Design review of a minibinder against a Mucilaginibacter DUF2116 protein

The binder covered a stretch of strands and loops, and the edge of a neighbouring helix, on a DUF2116 family Zn-ribbon domain-containing protein from Mucilaginibacter. All structures and binding effects described here came from computation, not experiment.

Target sequence: MEEKTCLNCGEPVGPGRRDKKYCSEPCKTEYNNRQKEQKTPVAETRVPPFIGEINQILTANWKVLKDCLGTKDTCRMRVRDLSGRGFNFKYFTSERLNEYNDDVYYFCYDMGYKFVTINDEQKVVIVQNEQMVRLTGPAFQAAEADRLG

Starting binder, a 93-residue helical minibinder: SDARAMRDFRMDLELEMLEFFADDDDDFDESEVREFFRQLSEKLDKFEARFKNNERLRRFADRFRRYFRRAFREYKRSGDREELYEILKRFLS

Predicted starting complex, target first:
């Protein structure tokens, strides 16, 4: 004979609807609270909050650069205009040094920027390059070799 | 590897091209375009010198030089900045 038992305490649920799950309101509340705790699993390493904050900054930077670029292949923006849009120059995911002229492009994912000075004003050149976020593997490397040959 | 080096060099050329064409408000004069091509040709010479005896790189370098000469010749005829950009973009794509 199967007993209807409380999901929280294991005691009989008692009379009621066939779908009654808890013997009492306190048990329902306690069970739901315990399930919320279990939905946040205990991992061996917890991710500290600053990682999420930096990821949000990088995402916001990407959006600013993408909005500035629009549908163009490239554009120039004043550094002060980027700052006014909330761009954070401290955080980027990568940099690319051009060994032939010492130019440096900084990338927030696939959105890149390079500092330039034009008529004594600091600006950036904005670009997008999917290669900066492309995952590499044998199929990708083979396709690149074929295209270059 | 040689394939990686070619990919990296191609990306650098692409970024330099994008920077050269990023000026929305100014037309190039012919001397600016000539200097740009001279700088690219110099970089190609240095790249080719680093990877001697690679036939794939030699063919790439030969194609690049022919394509740039054609593009510059057409620019001298037309003065069309957007045509020049599209010719170079097509080669690098």
């Amino acid at each position: 004979m199967e007993e209807k038992t409380c999901l929280n305490c294991g005691e009989p649920v008692g009379p009621g609807r066939r779908d009654k799950k808890y013997c009492s309101e306190p048990c329902k509340t306690e069970y739901n609270n315990r399930q919320k705790e279990q939905k946040t699993p205990v991992a061996e390493t917890r991710v500290p909050p600053f990682i999420g904050e930096i990821n949000q900054i990088l995402t916001a930077n990407w959006k600013v650069l993408k909005d500035c670029l629009g549908t163009k292949d490239t554009c120039r923006m004043r550094v002060r205009d980027l700052s006014g849009r909330g761009f954070n120059f401290k955080y980027f995911t990568s940099e690319r040094l051009n060994e032939y002229n010492d130019d440096v492009y900084y990338f927030c994912y696939d959105m890149g920027y390079k500092f330039v000075t034009i008529n004594d004003e600091q600006k950036v050149v904005i670009v997008q390059n999917e290669q900066m976020v492309r995952l590499t593997g044998p199929a990708f490397q083979a396709a690149e070799a074929d295209r270059l040959g | 590897s040689d394939a990686r080096a070619m990919r990296d060099f191609r990306m650098d050329l692409e970024l330099e091209m994008l920077e050269f064409f990023a000026d929305d408000d100014d037309d190039f004069d012919e001397s600016e375009v000539r200097e740009f091509f001279r700088q690219l040709s110099e970089k190609l010479d240095k790249f080719e010198a680093r990877f001697k005896n690679n036939e794939r790189l030699r063919r790439f370098a030969d194609r690049f030089r022919r394509y740039f000469r054609r593009a510059f010749r057409e620019y001298k005829r037309s003065g069309d900045r957007e045509e020049l950009y599209e010719i170079l973009k097509r080669f690098l794509s």

The binder's first helix ran across target Arg96, Asn98, Tyr105, Val127 and Thr74. Its second helix met the loop bearing Glu99 and Tyr100, and its fourth reached Asp73. A script chose the edits, making each mutant from the running best.

Mutant 1. Changing phenylalanine 9 to tyrosine and lysine 89 to arginine reduced predicted binding. In the first helix, Phe9 had rested against target Tyr100, which Tyr9 only grazed. In the fourth, Arg89 failed to keep the lysine's salt bridge to target Asp73, despite carrying the same charge. Either loss could have mattered, and the starting design remained the running best.

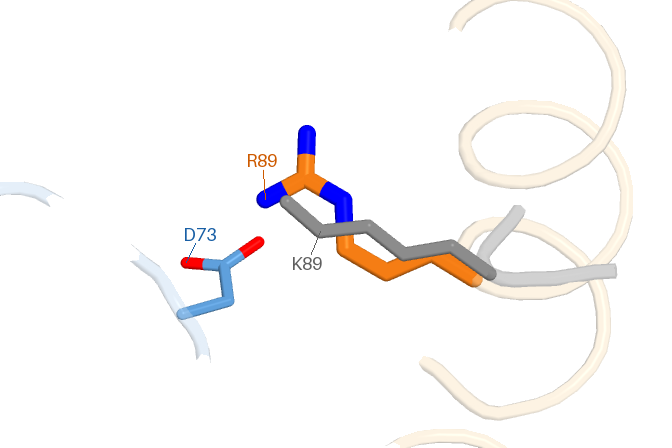
Lysine 89 to arginine beside target Asp73, with the old side chain gray, the new one orange and target residues blue. Throughout, dashed lines are the polar contacts of just the one model drawn; a bond that most other predictions lack is treated as absent in the text.

Mutant 2. Alanine 22 to aspartate, with arginine 56 to glutamine, came out far behind in the prediction. The binder could no longer be placed reliably on the target. Ala22, at the end of the first helix, had sat against target Thr74 and Arg76, while Arg56 in the third helix had made no lasting contact. A larger, charged group may not have fitted the alanine's space, although the edits were not separated. Both were dropped.

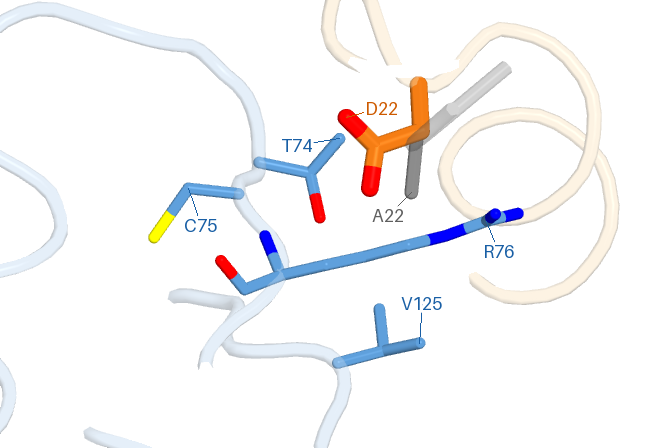
Alanine 22 to aspartate, with target Thr74, Cys75, Arg76 and Val125.

Mutant 3. Leucine 18 to tyrosine and phenylalanine 47 to tyrosine were together predicted to destabilize the complex. Tyr18 kept the leucine's contacts with target Asp73, Thr74 and Val127, and Tyr47 in the second helix engaged target Tyr100 more fully. Elsewhere, however, binder Met11 lost target Gln131, binder Lys43 lost Tyr100, and binder Glu16 approached the similarly charged target Asp103. The bulkier residues may have shifted the fit, and neither was kept.

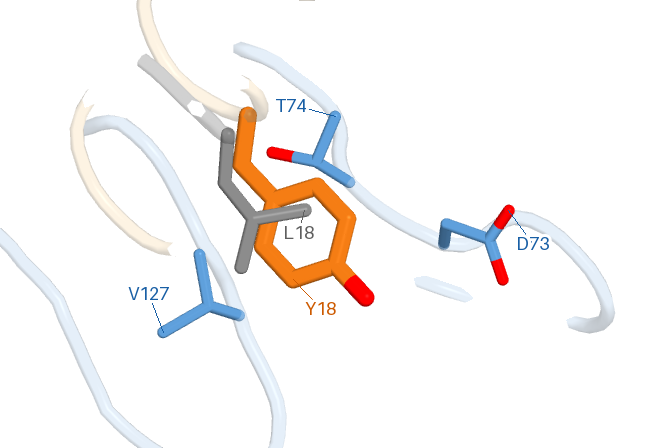
Leucine 18 to tyrosine, with target Asp73, Thr74 and Val127.

Mutant 4. Predicted binding was reduced by aspartate 12 to glutamate plus arginine 50 to tyrosine. The longer Glu12 reached target Asn98 and Tyr100 but gave up the aspartate's salt bridge to target Arg96. Tyr50 lost both the salt bridge to target Glu99 and the hydrogen bond to Tyr100. Binder Glu16 and Glu86 also came near acidic target residues. The new contacts apparently did not make up for the poorer charge pairing, and the mutant was set aside.

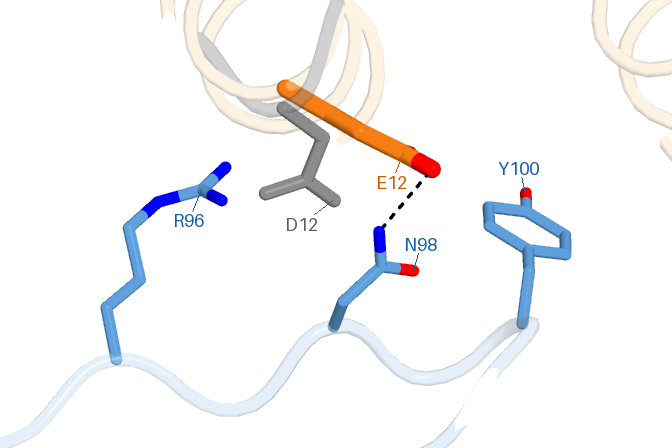
Aspartate 12 to glutamate, with target Arg96, Asn98 and Tyr100.

Mutant 5. Glutamate 19 to glutamine and alanine 22 to glutamate were predicted to be severely damaging, leaving no dependable bound structure. Glu19 had lain close to target Asp103 but had also formed a salt bridge with target Lys114, so a neutral amide would remove attraction along with repulsion. Glu22 again put a larger, charged side chain in the alanine's place. Either could explain the result, and the running best stood.

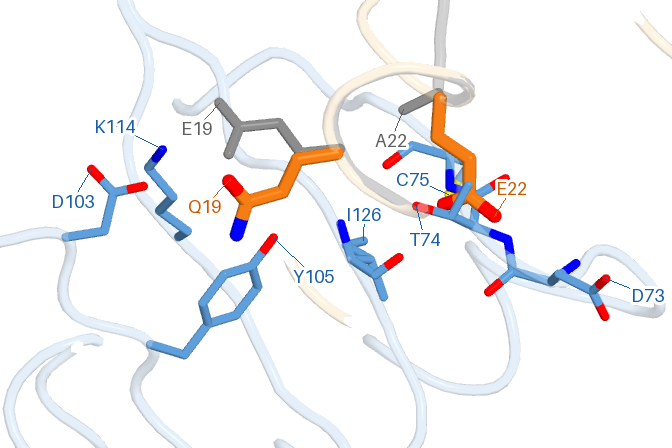
Glutamate 19 to glutamine and alanine 22 to glutamate, laid onto the earlier design's pose near target Thr74, Cys75, Asp103 and Lys114.

Mutant 6. With arginine 7 to tyrosine and glutamate 74 to arginine, predicted binding improved. Arg7, early in the first helix, had found no consistent partner, whereas Tyr7 lay against target Gln131. Binder position 74, in the third helix, stayed off the interface, and binder Arg50 lost its hydrogen bond to target Tyr100. The ring's broad contact was a plausible source of the gain, though the charge reversal could have contributed. This became the running best.

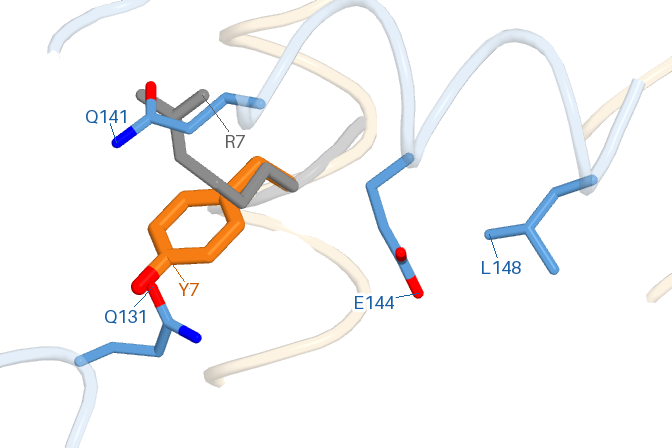
Arginine 7 to tyrosine, with target Gln131, Gln141, Glu144 and Leu148.

Mutant 7. Leucine 15 to phenylalanine, paired with tyrosine 85 to glutamate, greatly reduced predicted binding. No convincing complex emerged. Leu15 had nestled against target Tyr105, where a rigid ring may have been too large. Tyr85 in the fourth helix had touched and hydrogen-bonded to target Asp73, which a glutamate would be expected to repel. Both edits were discarded.

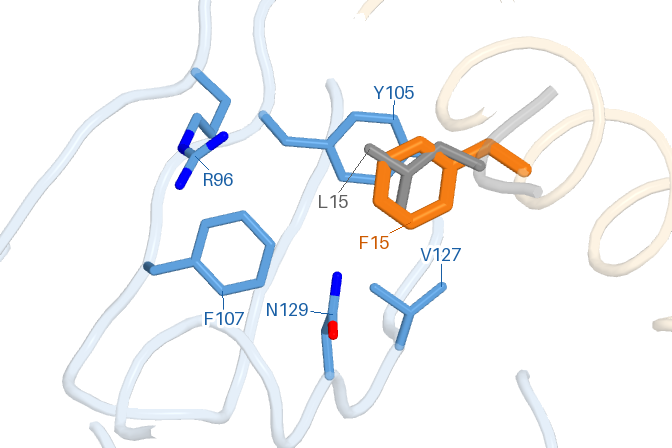
Leucine 15 to phenylalanine, with target Arg96, Tyr105, Phe107, Val127 and Asn129.

Mutant 8. Phenylalanine 9 to isoleucine, aspartate 23 to glycine and asparagine 53 to arginine together came out ahead in the prediction. The edited sites did not explain why: Ile9 lost what little contact remained with target Tyr100, Gly23 gave up a salt bridge to target Arg76, and position 53 stayed clear of the target. Elsewhere, binder Leu18 gained a backbone hydrogen bond to target Thr74 and binder Phe47 settled against Tyr100, while some other contacts lapsed. A flexible glycine just after the first helix may have let it reseat. All three edits were carried forward.

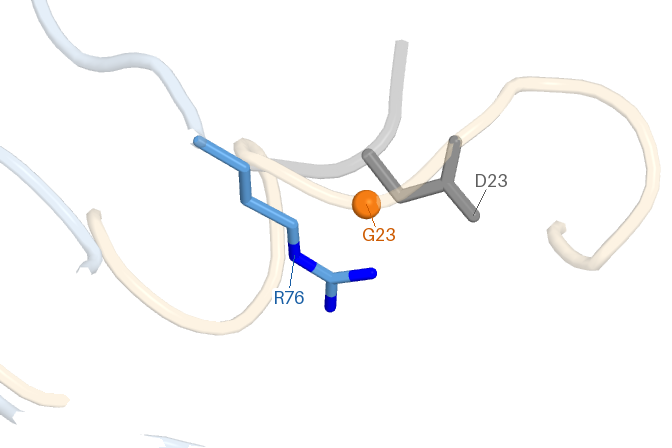
Aspartate 23 to glycine, with target Arg76.

Mutant 9. Arginine 4 to alanine with aspartate 8 to serine fell behind in the prediction. Ser8 kept the backbone hydrogen bond to target Arg96 but replaced the salt bridge with a neutral hydrogen bond. Neither residue at position 4 held a regular contact with the target, so the contacts offered no account of that edit's effect. The running best did not change.

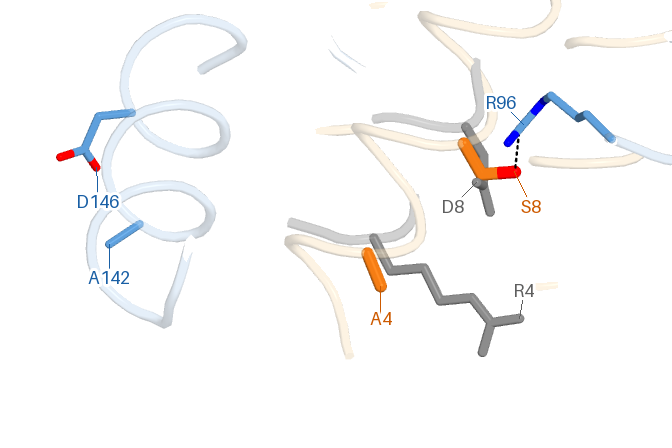
Aspartate 8 to serine and arginine 4 to alanine, with target Arg96, Ala142 and Asp146.

Mutant 10. Aspartate 8 to serine, this time with lysine 43 to valine, was predicted to stabilize the complex. Ser8 bonded to target Arg96 as in mutant 9. In the second helix, Val43 traded the lysine's hydrogen bond to target Asn98 for nonpolar contact with target Tyr100. Binder Ile9 also reached that ring, and binder Asp12 regained Asn98. Since both serine mutants had the same parent, the difference lay in gaining Val43, keeping Arg4, or both. This became the running best.

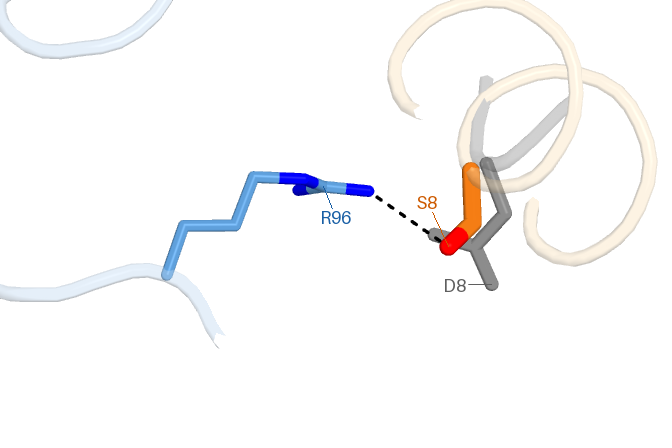
Aspartate 8 to serine, with target Arg96.

Mutant 11. Leucine 18 to isoleucine and phenylalanine 51 to leucine were predicted to destabilize the complex severely, and the binding position became uncertain. Leu18 had fitted against target Asp73, Thr74 and Val127. Isoleucine branches nearer the backbone and may have suited that space poorly. Phe51 had only brushed target Tyr100, but shrinking it could have disturbed the binder's own fold. Neither edit was kept.

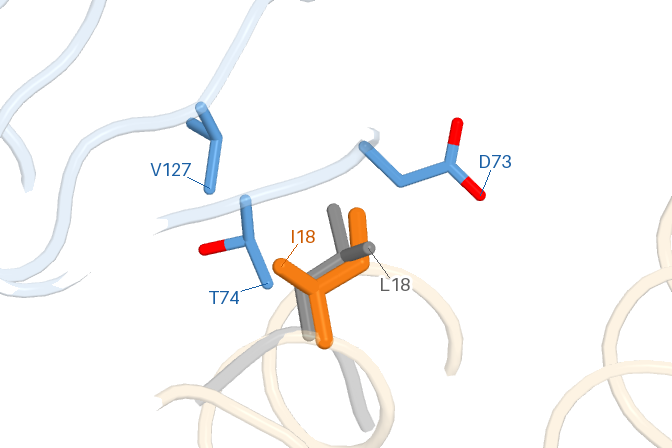
Leucine 18 to isoleucine, with target Asp73, Thr74 and Val127.

Mutant 12. Predicted binding dropped sharply with alanine 22 to glutamine and tyrosine 85 to asparagine. The modelled placement was again unreliable. Ala22 by now lay against target Thr74, Cys75 and Val125, and this neutral replacement suggested that size, beyond charge, was a problem there. However, the short Asn85 could also have lost the tyrosine's reach to target Asp73. The mutant was dropped.

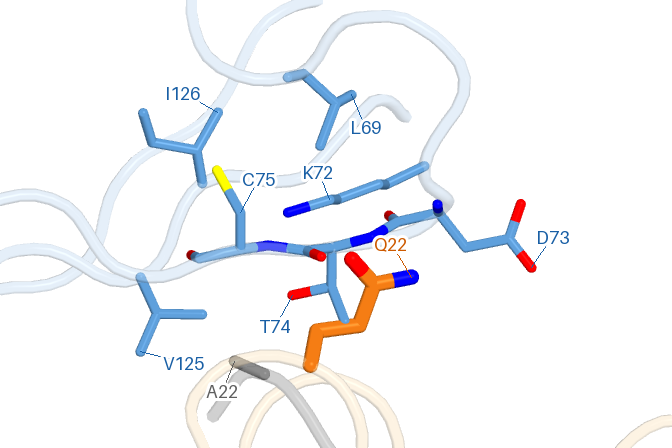
Alanine 22 to glutamine, laid onto the earlier design's pose near target Asp73, Thr74, Cys75 and Val125.

Mutant 13. Leucine 15 to phenylalanine, phenylalanine 21 to tyrosine and arginine 50 to tyrosine finished far behind in the prediction. No trustworthy arrangement was found. Leu15 had contacted target Tyr105, Phe21 had skimmed target Thr74, and Arg50 had paired with target Glu99 while lying against Tyr100. Phe15 and Tyr50 had each appeared in an earlier losing mutant, which cast suspicion on both without isolating either. None of the edits was retained.

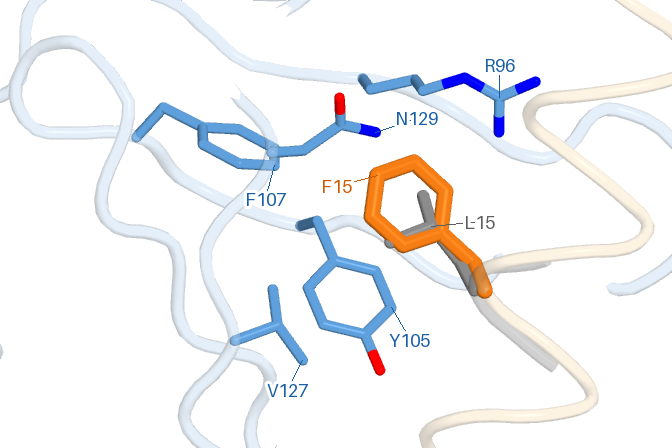
Leucine 15 to phenylalanine, with target Arg96, Tyr105, Phe107, Val127 and Asn129.

Mutant 14. Alanine 49 to glutamate, arginine 70 to glutamate and tyrosine 85 to arginine were jointly predicted to be very damaging. Arg85 replaced the tyrosine's hydrogen bond to target Asp73 with a salt bridge, and positions 49 and 70 stayed off the interface. The first helix nevertheless loosened: Ile9 lost target Tyr100, Leu18 its backbone bond to target Thr74, and Glu19 its contact with target Val125. An attractive local charge pair evidently did not ensure a good overall fit, and the running best stood.

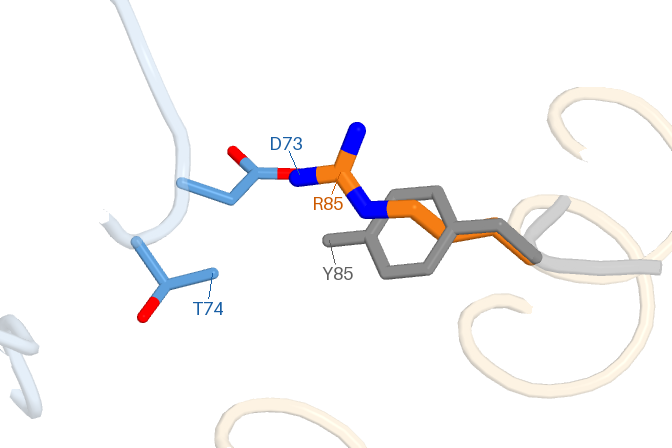
Tyrosine 85 to arginine, with target Asp73 and Thr74.

Mutant 15. Tyrosine 7 to phenylalanine, aspartate 24 to glycine and phenylalanine 47 to threonine strongly reduced predicted binding. Phe7 still lay against target Gln131, but Gly24 lost a loop salt bridge to target Lys72, and the small Thr47 scarcely reached target Tyr100. Binder Ile9, Asp12 and Glu19 also lost contacts. Thinner cover around Tyr100 and the missing charge pair were both plausible causes. The edits were discarded.

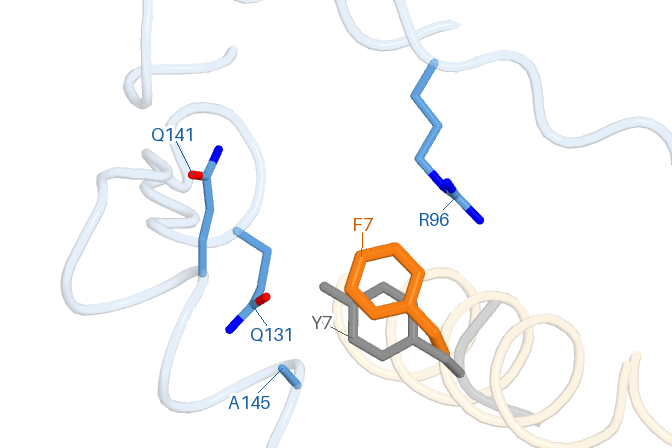
Tyrosine 7 to phenylalanine, with target Arg96, Gln131, Gln141 and Ala145.

Mutant 16. Glutamate 16 to methionine, alone, was predicted to be advantageous. In the middle of the first helix, Glu16 had hydrogen-bonded to target Asn101 but sat near the negative charge of target Asp103. Met16 only lightly touched those residues and target Asn98. Relief of repulsion probably outweighed the lost bond, and the edit was kept.

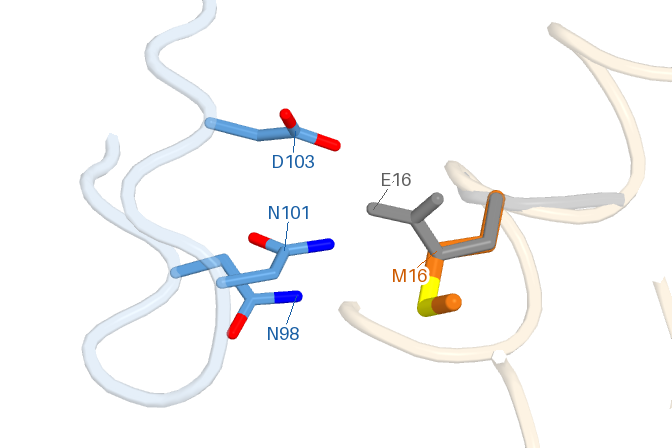
Glutamate 16 to methionine, with target Asn98, Asn101 and Asp103.

Mutant 16 was the best design overall, far ahead of the start in predicted binding and with a confidently modelled interface. It carried Tyr7, Ser8, Ile9, Met16, Gly23, Val43, Arg53 and Arg74. In this complex, binder Ala3 and Arg56 also reached target Asp146.

Final binder: SDARAMYSIRMDLELMMLEFFAGDDDDFDESEVREFFRQLSEVLDKFEARFKRNERLRRFADRFRRYFRRAFRRYKRSGDREELYEILKRFLS

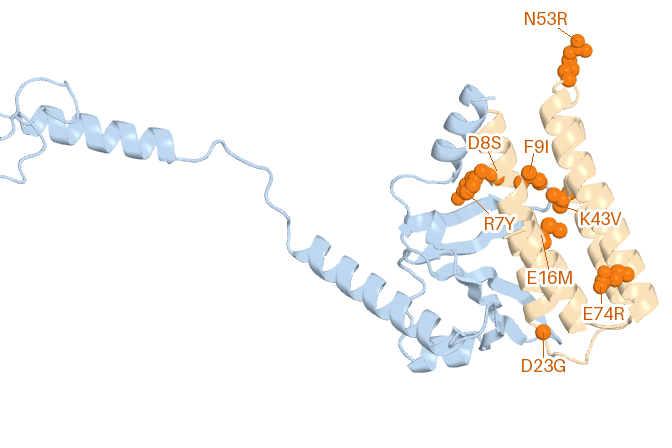
The whole final complex, with the target pale blue, the binder pale orange and side chains that differ from the start as orange spheres.

The predictions favored a closely fitted first helix, with binder Leu15 against target Tyr105, Leu18 against Thr74 and Val127, and a small Ala22 beside Cys75 and Val125. They also favored an aromatic residue at binder position 7 against target Gln131, and nonpolar cover for target Tyr100 from binder Ile9, Val43 and Phe47. The preferred polar partners were binder Ser8 and Asp12 for target Arg96, Glu19 for Lys114, Arg50 for Glu99, and Tyr85 with Lys89 for Asp73.

They argued against larger residues at binder positions 15 and 22, reshaping Leu18, and replacing Arg50 or Tyr85, though each of these was tried only alongside other edits. The one isolated result favored neutral methionine over an acid at binder position 16, beside target Asp103.